Side-chain swaps in a minibinder against D-aminoacyl-tRNA deacylase

The surface this binder covers is mostly helical, with aspartates and glutamates set around a proline, a leucine and a tyrosine. It belongs to D-aminoacyl-tRNA deacylase from Gammaproteobacteria. The 91-residue minibinder meets it mainly with helix 3, joined by a side chain from strand 2.

Target sequence: MKALLQRVTSAHVTVDQTMVSSIGSGVLVFLAVLKGDGPDQADWLANKIVRYRIFPSEDRPMDRSLVDIEGDALVVPQFTLAAQTARGNRPDFSQAMAPEEARDLFEYFVTSLRSIHPKVKVGSFQENMQVSLVNDGPVTIFLSREPAPVQE

Starting binder: GGFSNDPNAKYAVVIRVEGQDLYVYANERAAKELSKILKKLEGKKLTFEELDKRLKPFLNDRNYAYLKFEAKKRGEVALSFYSKKVKRVRV

Computed backbone of the complex, before any changes:
Amino acid sequence: MKALLQRVTSAHVTVDQTMVSSIGSGVLVFLAVLKGDGPDQADWLANKIVRYRIFPSEDRPMDRSLVDIEGDALVVPQFTLAAQTARGNRPDFSQAMAPEEARDLFEYFVTSLRSIHPKVKVGSFQENMQVSLVNDGPVTIFLSREPAPVQE
Amino acid sequence: GGFSNDPNAKYAVVIRVEGQDLYVYANERAAKELSKILKKLEGKKLTFEELDKRLKPFLNDRNYAYLKFEAKKRGEVALSFYSKKVKRVRV
Repeated sequence: MKALLQRVTSAHVTVDQTMVSSIGSGVLVFLAVLKGDGPDQADWLANKIVRYRIFPSEDRPMDRSLVDIEGDALVVPQFTLAAQTARGNRPDFSQAMAPEEARDLFEYFVTSLRSIHPKVKVGSFQENMQVSLVNDGPVTIFLSREPAPVQE
Repeated sequence: GGFSNDPNAKYAVVIRVEGQDLYVYANERAAKELSKILKKLEGKKLTFEELDKRLKPFLNDRNYAYLKFEAKKRGEVALSFYSKKVKRVRV
């Protein structure tokens, strides 16, 4: 499971010119659900996102977590993070989980995240979204959690 | 509701499905009610529809979403359970 985190002063999602969700200071999370992902990958990423120290303190520029600042999270489904880019110029998304299963695991991820940090807003699954943000920093972090390889 | 988020609950009913433990914190009456239902379900292969019908009132959002994902992915799941008295340490 892959996540792209952006530290923001604000972010919002618009669908067909209607605002679906909006946050103030916090983190924008683009999430890709991959084949072989399960609840364990979702739980690991949820814990990491709320605890990863990307917010400033008086002493350090990257010292506080999302939980520490009581900030907002906006979670946006972004299967295109699954792109395999090493070969050719046509994006390959074959690693992305199938849409119905991906929706169910995305919903699990959101509930897992809300269970440890309640200030969570969500984009719109399987819709064209316009995502607006003010990146604060800038600060952008890639996070990834892969399933363990199957061994005989 | 009061089954999964009660900080003063004296009992935990622990439901194991596909390698995760789903904790349901409850008073004695609710824990006994849930345990009676689970005893009838234990060891059987169950669809999400069957789990939803029987267990939805007892599950928090995370536990429900877990069961939904695993049961739909696999078609059917089996569960096991136990209950215990919970003594919460004051923090």

All structures and outcomes here are computed, so each verdict reflects a prediction and not a laboratory measurement. Every trial makes one swap in the binder and is compared with the parent sequence, meaning the best design up to that point.

1. What happens when Asp61, in helix 3, is swapped to Thr? Predicted binding is essentially unchanged, and the parent sequence stays. Either side chain only grazes the target's Thr111. Elsewhere, binder Arg62 settles against target Tyr108, while binder Gln20 loses its hydrogen bond to target Asp43 and binder Ala65 leaves Thr111.

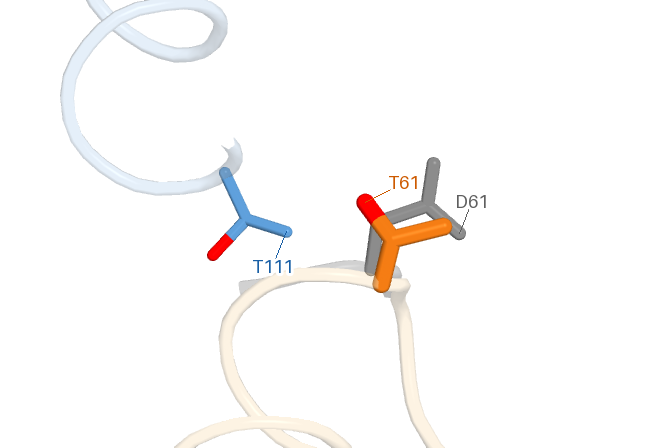
Asp61 to Thr, with the old side chain in gray, the new one in orange and the target's Thr111 in blue. In every panel, a dashed line is a polar contact in that particular model; the discussion ignores those that don't recur across predictions.

2. How does Asp61 to Leu fare? The calculation strongly disfavors it. Aspartate lightly brushes the target's Thr111, whereas the leucine variant cannot be placed reliably on the target. Since threonine is tolerated, this position may need a small or polar side chain more than a charge.

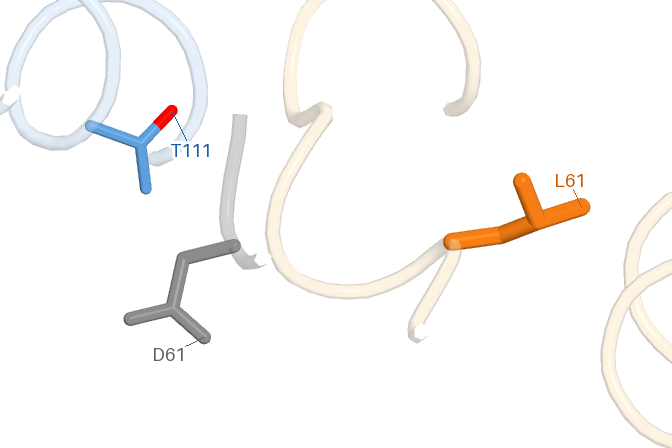
Asp61 to Leu, laid onto the parent's pose beside target Thr111.

3. What does Tyr66 to Leu do in helix 3? Predicted binding is reduced. Leucine still rests on target Pro39 and Tyr108, which also gain contact with binder Gln20 and Arg62, respectively. However, Gln20 loses its hydrogen bonds to target Asp40 and Asp43, and binder Glu70 leaves Pro39. The broad ring may help hold these neighbors in position.

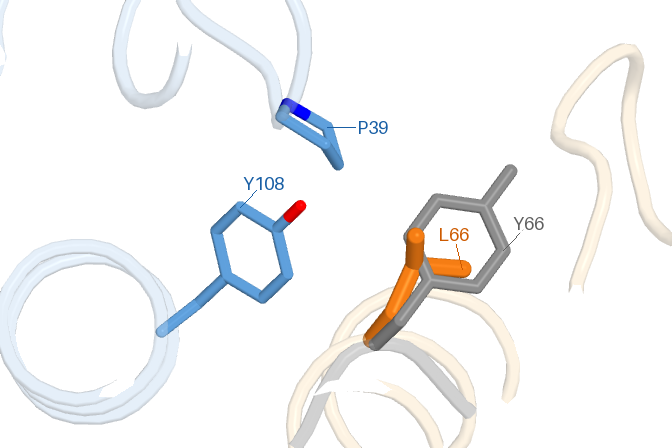
Tyr66 to Leu, with target Pro39 and Tyr108.

4. What follows from Ala65 to Thr, also in helix 3? Predicted binding is greatly reduced. Alanine sits against the target's Tyr108 and Thr111, and with threonine no dependable arrangement emerges. A branched side chain may crowd this spot, and threonine is also less suited to a helix.

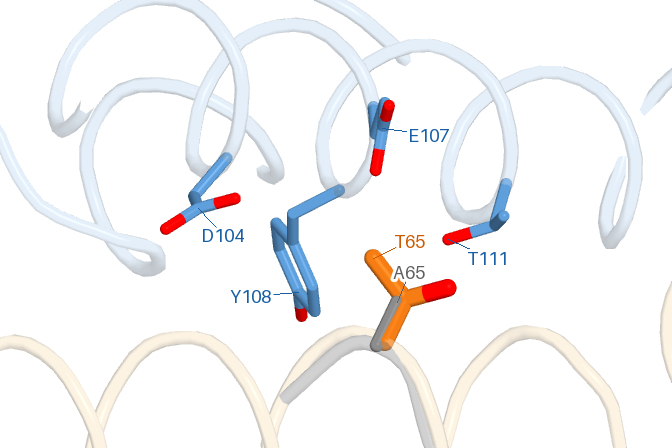
Ala65 to Thr, laid onto the parent's pose, with target Asp104, Glu107, Tyr108 and Thr111.

5. How does the calculation treat Lys68 to Glu? The swap is heavily disfavored. This helix 3 lysine forms a salt bridge with the target's Glu107, but the variant's placement is uncertain. Reversing the charge probably turns an attraction into repulsion between acids.

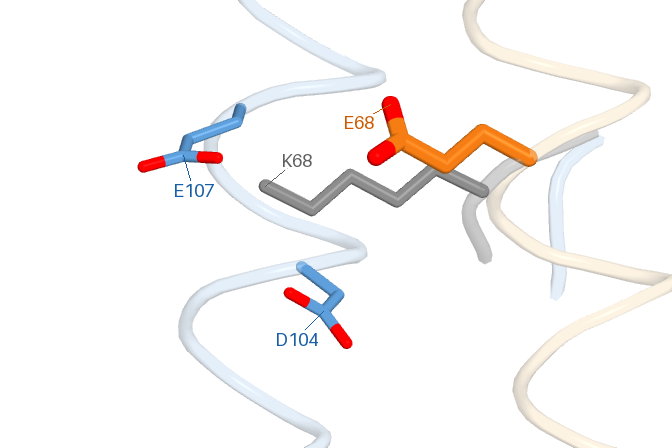
Lys68 to Glu, with target Asp104 and Glu107.

6. What is the effect of Tyr66 to Lys? Predicted binding is reduced. Lysine keeps contact with target Pro39 and Tyr108, and binder Arg62 comes to rest on Tyr108, but binder Gln20 loses its hydrogen bonds to target Asp40 and Asp43. As with leucine, reaching the same partners does not seem to replace the ring's shape.

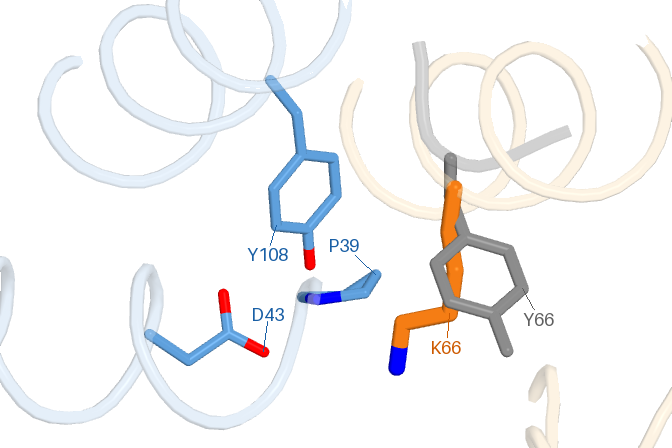
Tyr66 to Lys, with target Pro39, Asp43 and Tyr108.

7. What comes of Glu70 to Leu, further along helix 3? It is strongly disfavored by the calculation. Glutamate lies against the target's Pro39, and although leucine might seem a natural partner for a proline ring, the variant finds no convincing position. The parent's contact does not explain so large a loss.

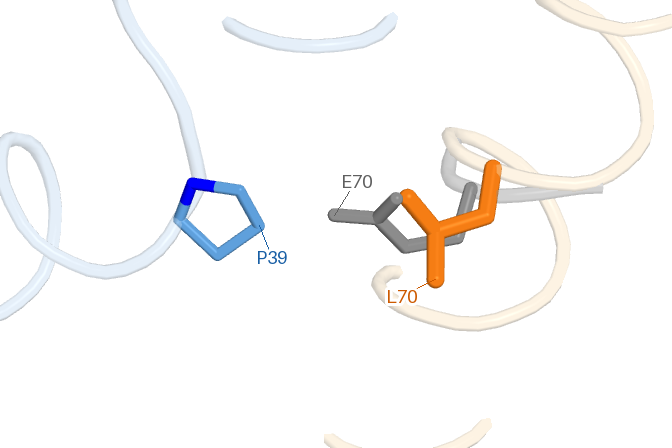
Glu70 to Leu, beside target Pro39.

8. How does the design respond to Tyr66 to Ser? Predicted binding is sharply reduced. Tyrosine spans the target's Pro39 and Tyr108, while serine gives no trustworthy complex. It is probably too short to supply even the packing that leucine and lysine retain.

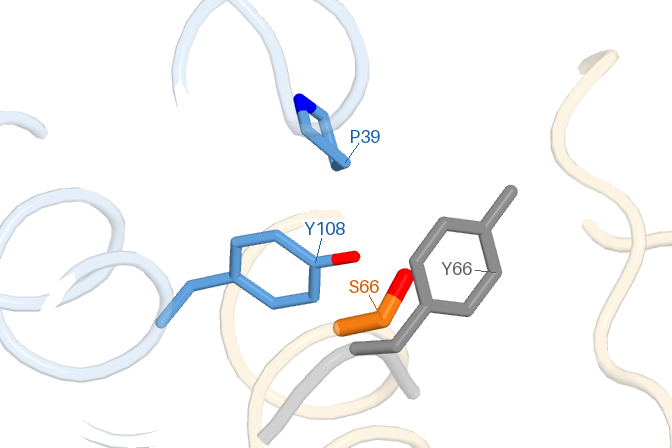
Tyr66 to Ser, with target Pro39 and Tyr108.

9. What about Phe69 to Leu, in helix 3? The calculation disfavors it. Phenylalanine touches the target's Pro39, Glu101, Asp104 and Leu105, and leucine trades Glu101 for target Tyr108. Binder Glu70 also leaves Pro39, and binder Lys73 loses its salt bridge to Glu101. The smaller, branched side chain may seat the helix differently.

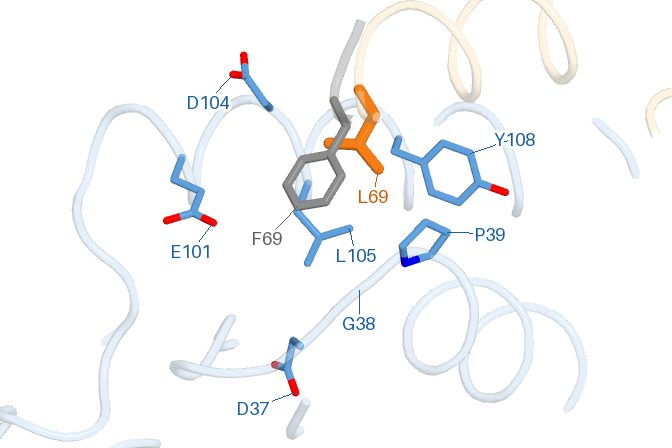
Phe69 to Leu, among target residues including Pro39, Glu101, Asp104, Leu105 and Tyr108.

10. What does Arg62 to Tyr change? Predicted binding is greatly reduced. From helix 3, arginine makes a salt bridge to the target's Asp43, and the tyrosine variant has no well-defined place on the target. A neutral ring cannot form that charge pair, which is a likely cause.

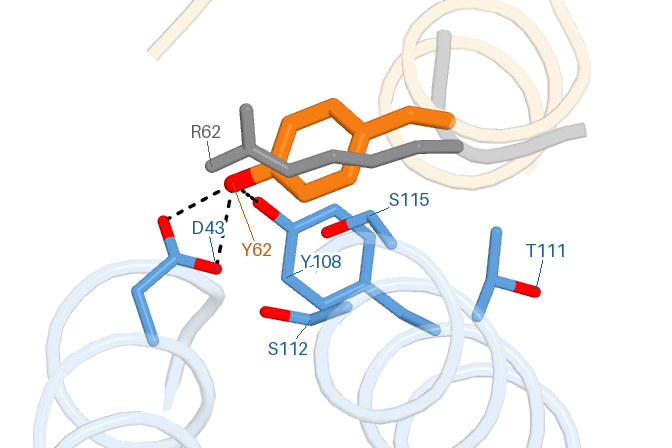
Arg62 to Tyr, with target Asp43, Tyr108, Thr111, Ser112 and Ser115.

11. How does Lys68 to Leu compare with the parent sequence? It is strongly disfavored by the calculation. Leucine cannot replace lysine's salt bridge to the target's Glu107, and the modelled complex becomes unreliable. Taken with the glutamate swap, this suggests that the positive charge itself matters, beyond simply avoiding repulsion.

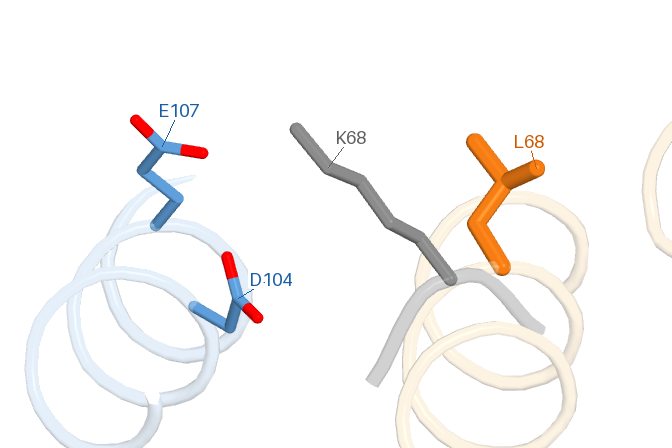
Lys68 to Leu, with target Asp104 and Glu107.

12. What happens with Glu70 to His? Predicted binding is much reduced. Histidine only skims the target's Pro39, where glutamate rests against it, and binder Gln20 loses its hydrogen bond to target Asp43. A looser fit along this stretch of the target may contribute.

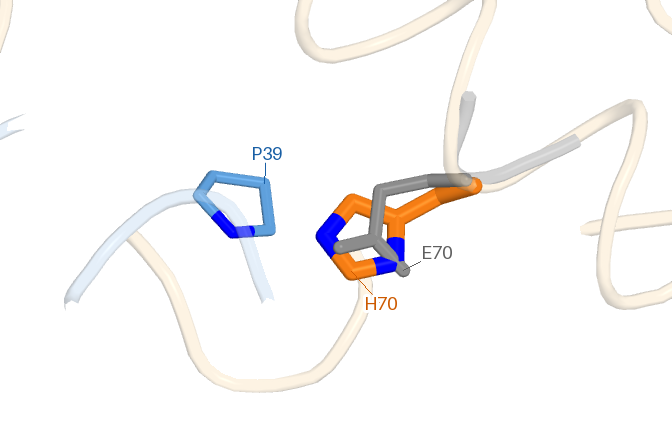
Glu70 to His, beside target Pro39.

13. Where does Arg62 to Glu leave the design? The calculation heavily disfavors it. An acid replaces the arginine that pairs with the target's Asp43, and no reliable placement results. Repulsion is plausible, though the tyrosine swap suggests that losing arginine is already costly.

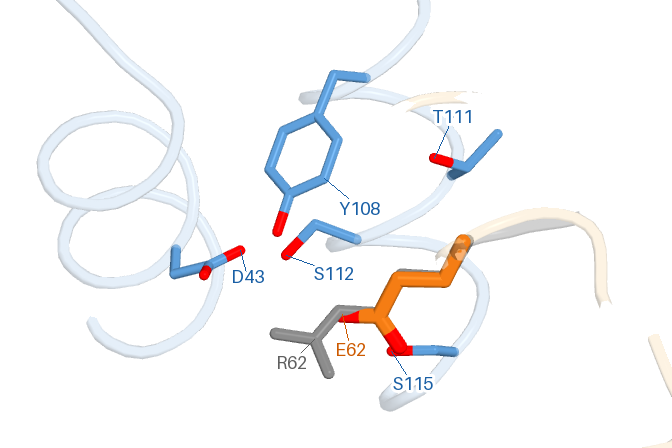
Arg62 to Glu, with target Asp43, Tyr108, Thr111, Ser112 and Ser115.

14. What does Glu76 to Lys do in a binder loop? Predicted binding is improved, and the variant becomes the parent sequence. Neither side chain touches the target consistently, and binder Phe69 loses contact with target Glu101, so the contacts do not explain the gain. A more positive binder may suit this acidic surface through longer-range attraction.

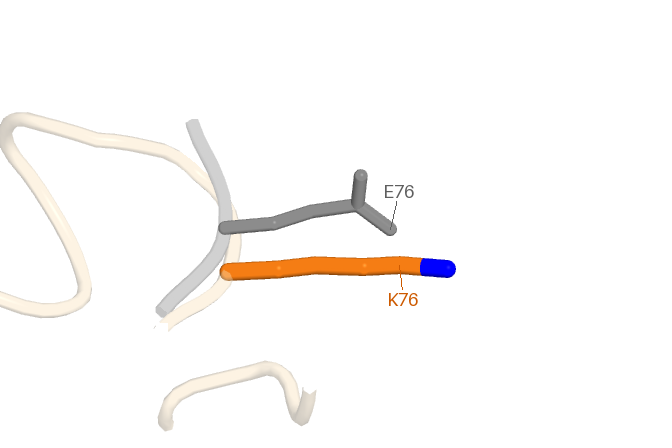
Glu76 to Lys, with no target residue near enough to be drawn.

15. How does Phe69 to Trp fare? Predicted binding is greatly reduced. Tryptophan keeps the contacts with target Pro39, Asp104 and Leu105 and adds Met97 and Glu101. Relative to this parent, binder Lys68 gains a salt bridge to target Glu107, but binder Gln20 loses its hydrogen bond to target Asp43 and binder Arg62 leaves target Ser115. The larger ring may shift the binder, touching more while fitting less well.

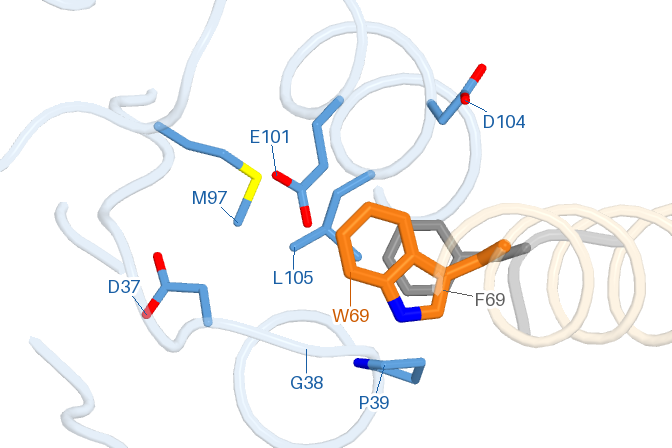
Phe69 to Trp, among target residues including Pro39, Met97, Glu101, Asp104 and Leu105.

16. What is the result of Glu70 to Arg? The swap is strongly disfavored by the calculation. Glutamate's contact with the target's Pro39 gives way to an uncertain complex. Leucine, histidine and arginine all fare badly here, for reasons the contacts leave unclear, so added positive charge does not help everywhere.

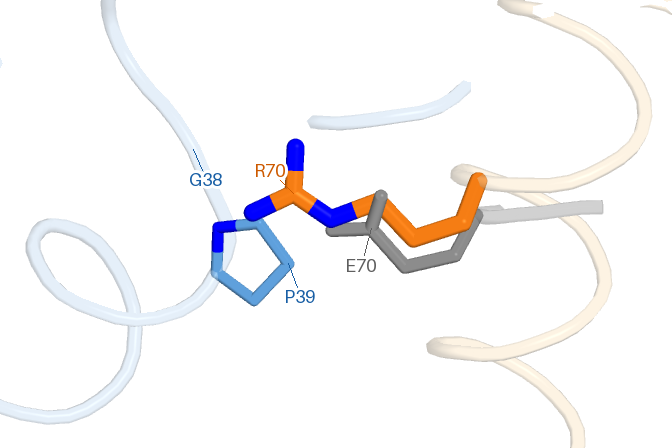
Glu70 to Arg, with target Gly38 and Pro39.

17. What follows from Gln20 to Arg, on strand 2? The calculation favors it, and it joins Lys76 in the parent sequence. Glutamine's hydrogen bonds to target Asp40 and Asp43 become salt bridges, and arginine adds a hydrogen bond to target Tyr108. Binder Arg62 gives up its bridge to Asp43 and trades target Ser115 for Ser112. A broad, positive group facing neighboring acids probably outweighs that loss.

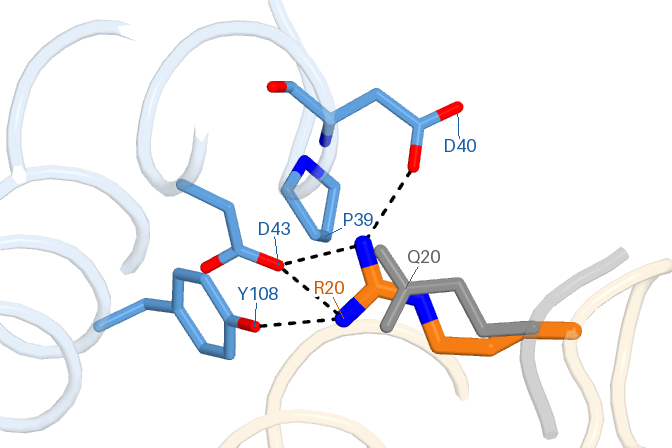
Gln20 to Arg, with target Pro39, Asp40, Asp43 and Tyr108.

18. What comes of Lys72 to Arg, in helix 3? Predicted binding is improved, and the swap is kept. Arginine preserves lysine's salt bridge to target Asp104 and also lies against that residue. Binder Arg62 regains its bridge to target Asp43 and hydrogen-bonds to target Tyr108, while binder Asp61 replaces Ala65 against target Thr111. Arginine's flat, charged tip may fit better, though these other shifts could contribute.

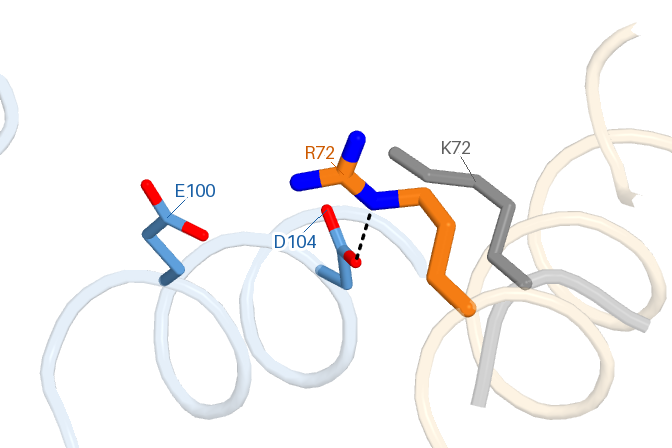
Lys72 to Arg, with target Glu100 and Asp104.

The best design overall carries Glu76 to Lys, Gln20 to Arg and Lys72 to Arg. Its predicted binding is greatly improved over the start, and its interface is modelled with confidence.

Final binder: GGFSNDPNAKYAVVIRVEGRDLYVYANERAAKELSKILKKLEGKKLTFEELDKRLKPFLNDRNYAYLKFEARKRGKVALSFYSKKVKRVRV

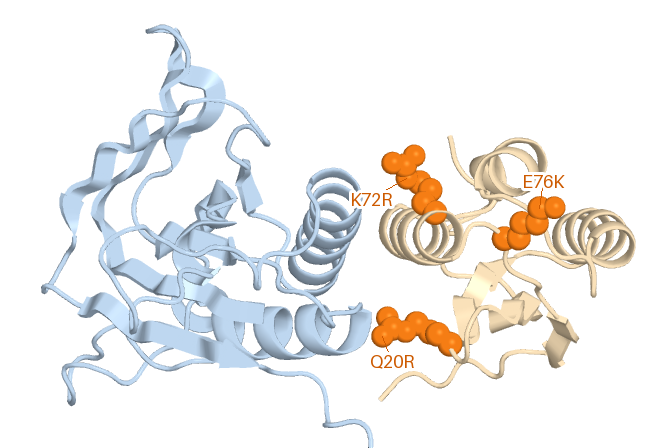
The whole final complex, with the target in pale blue, the binder in pale orange and the side chains that differ from the start as orange spheres.

Against this target, the predictions favor a closely fitted aromatic center bordered by positive charges. In the center, binder Tyr66 covers target Pro39 and Tyr108, binder Phe69 lies among target Gly38, Pro39, Glu101, Asp104 and Leu105, and the binder's small Ala65 sits against Tyr108. At the border, they favor arginine at binder position 20 for target Asp40 and Asp43, arginine at 62 for Asp43, lysine at 68 for Glu107 and arginine at 72 for Asp104. Lysine is also preferred to glutamate at loop position 76, despite making no lasting contact.

The binder swaps to avoid, by these predictions, are those that replace the ring at 66 with a nonaromatic side chain, shrink or enlarge Phe69, put threonine at 65, or remove the positive charge at 62 or 68. Position 61 accepts aspartate or threonine but not leucine, and Glu70 is favored over every replacement tried, even against so acidic a surface.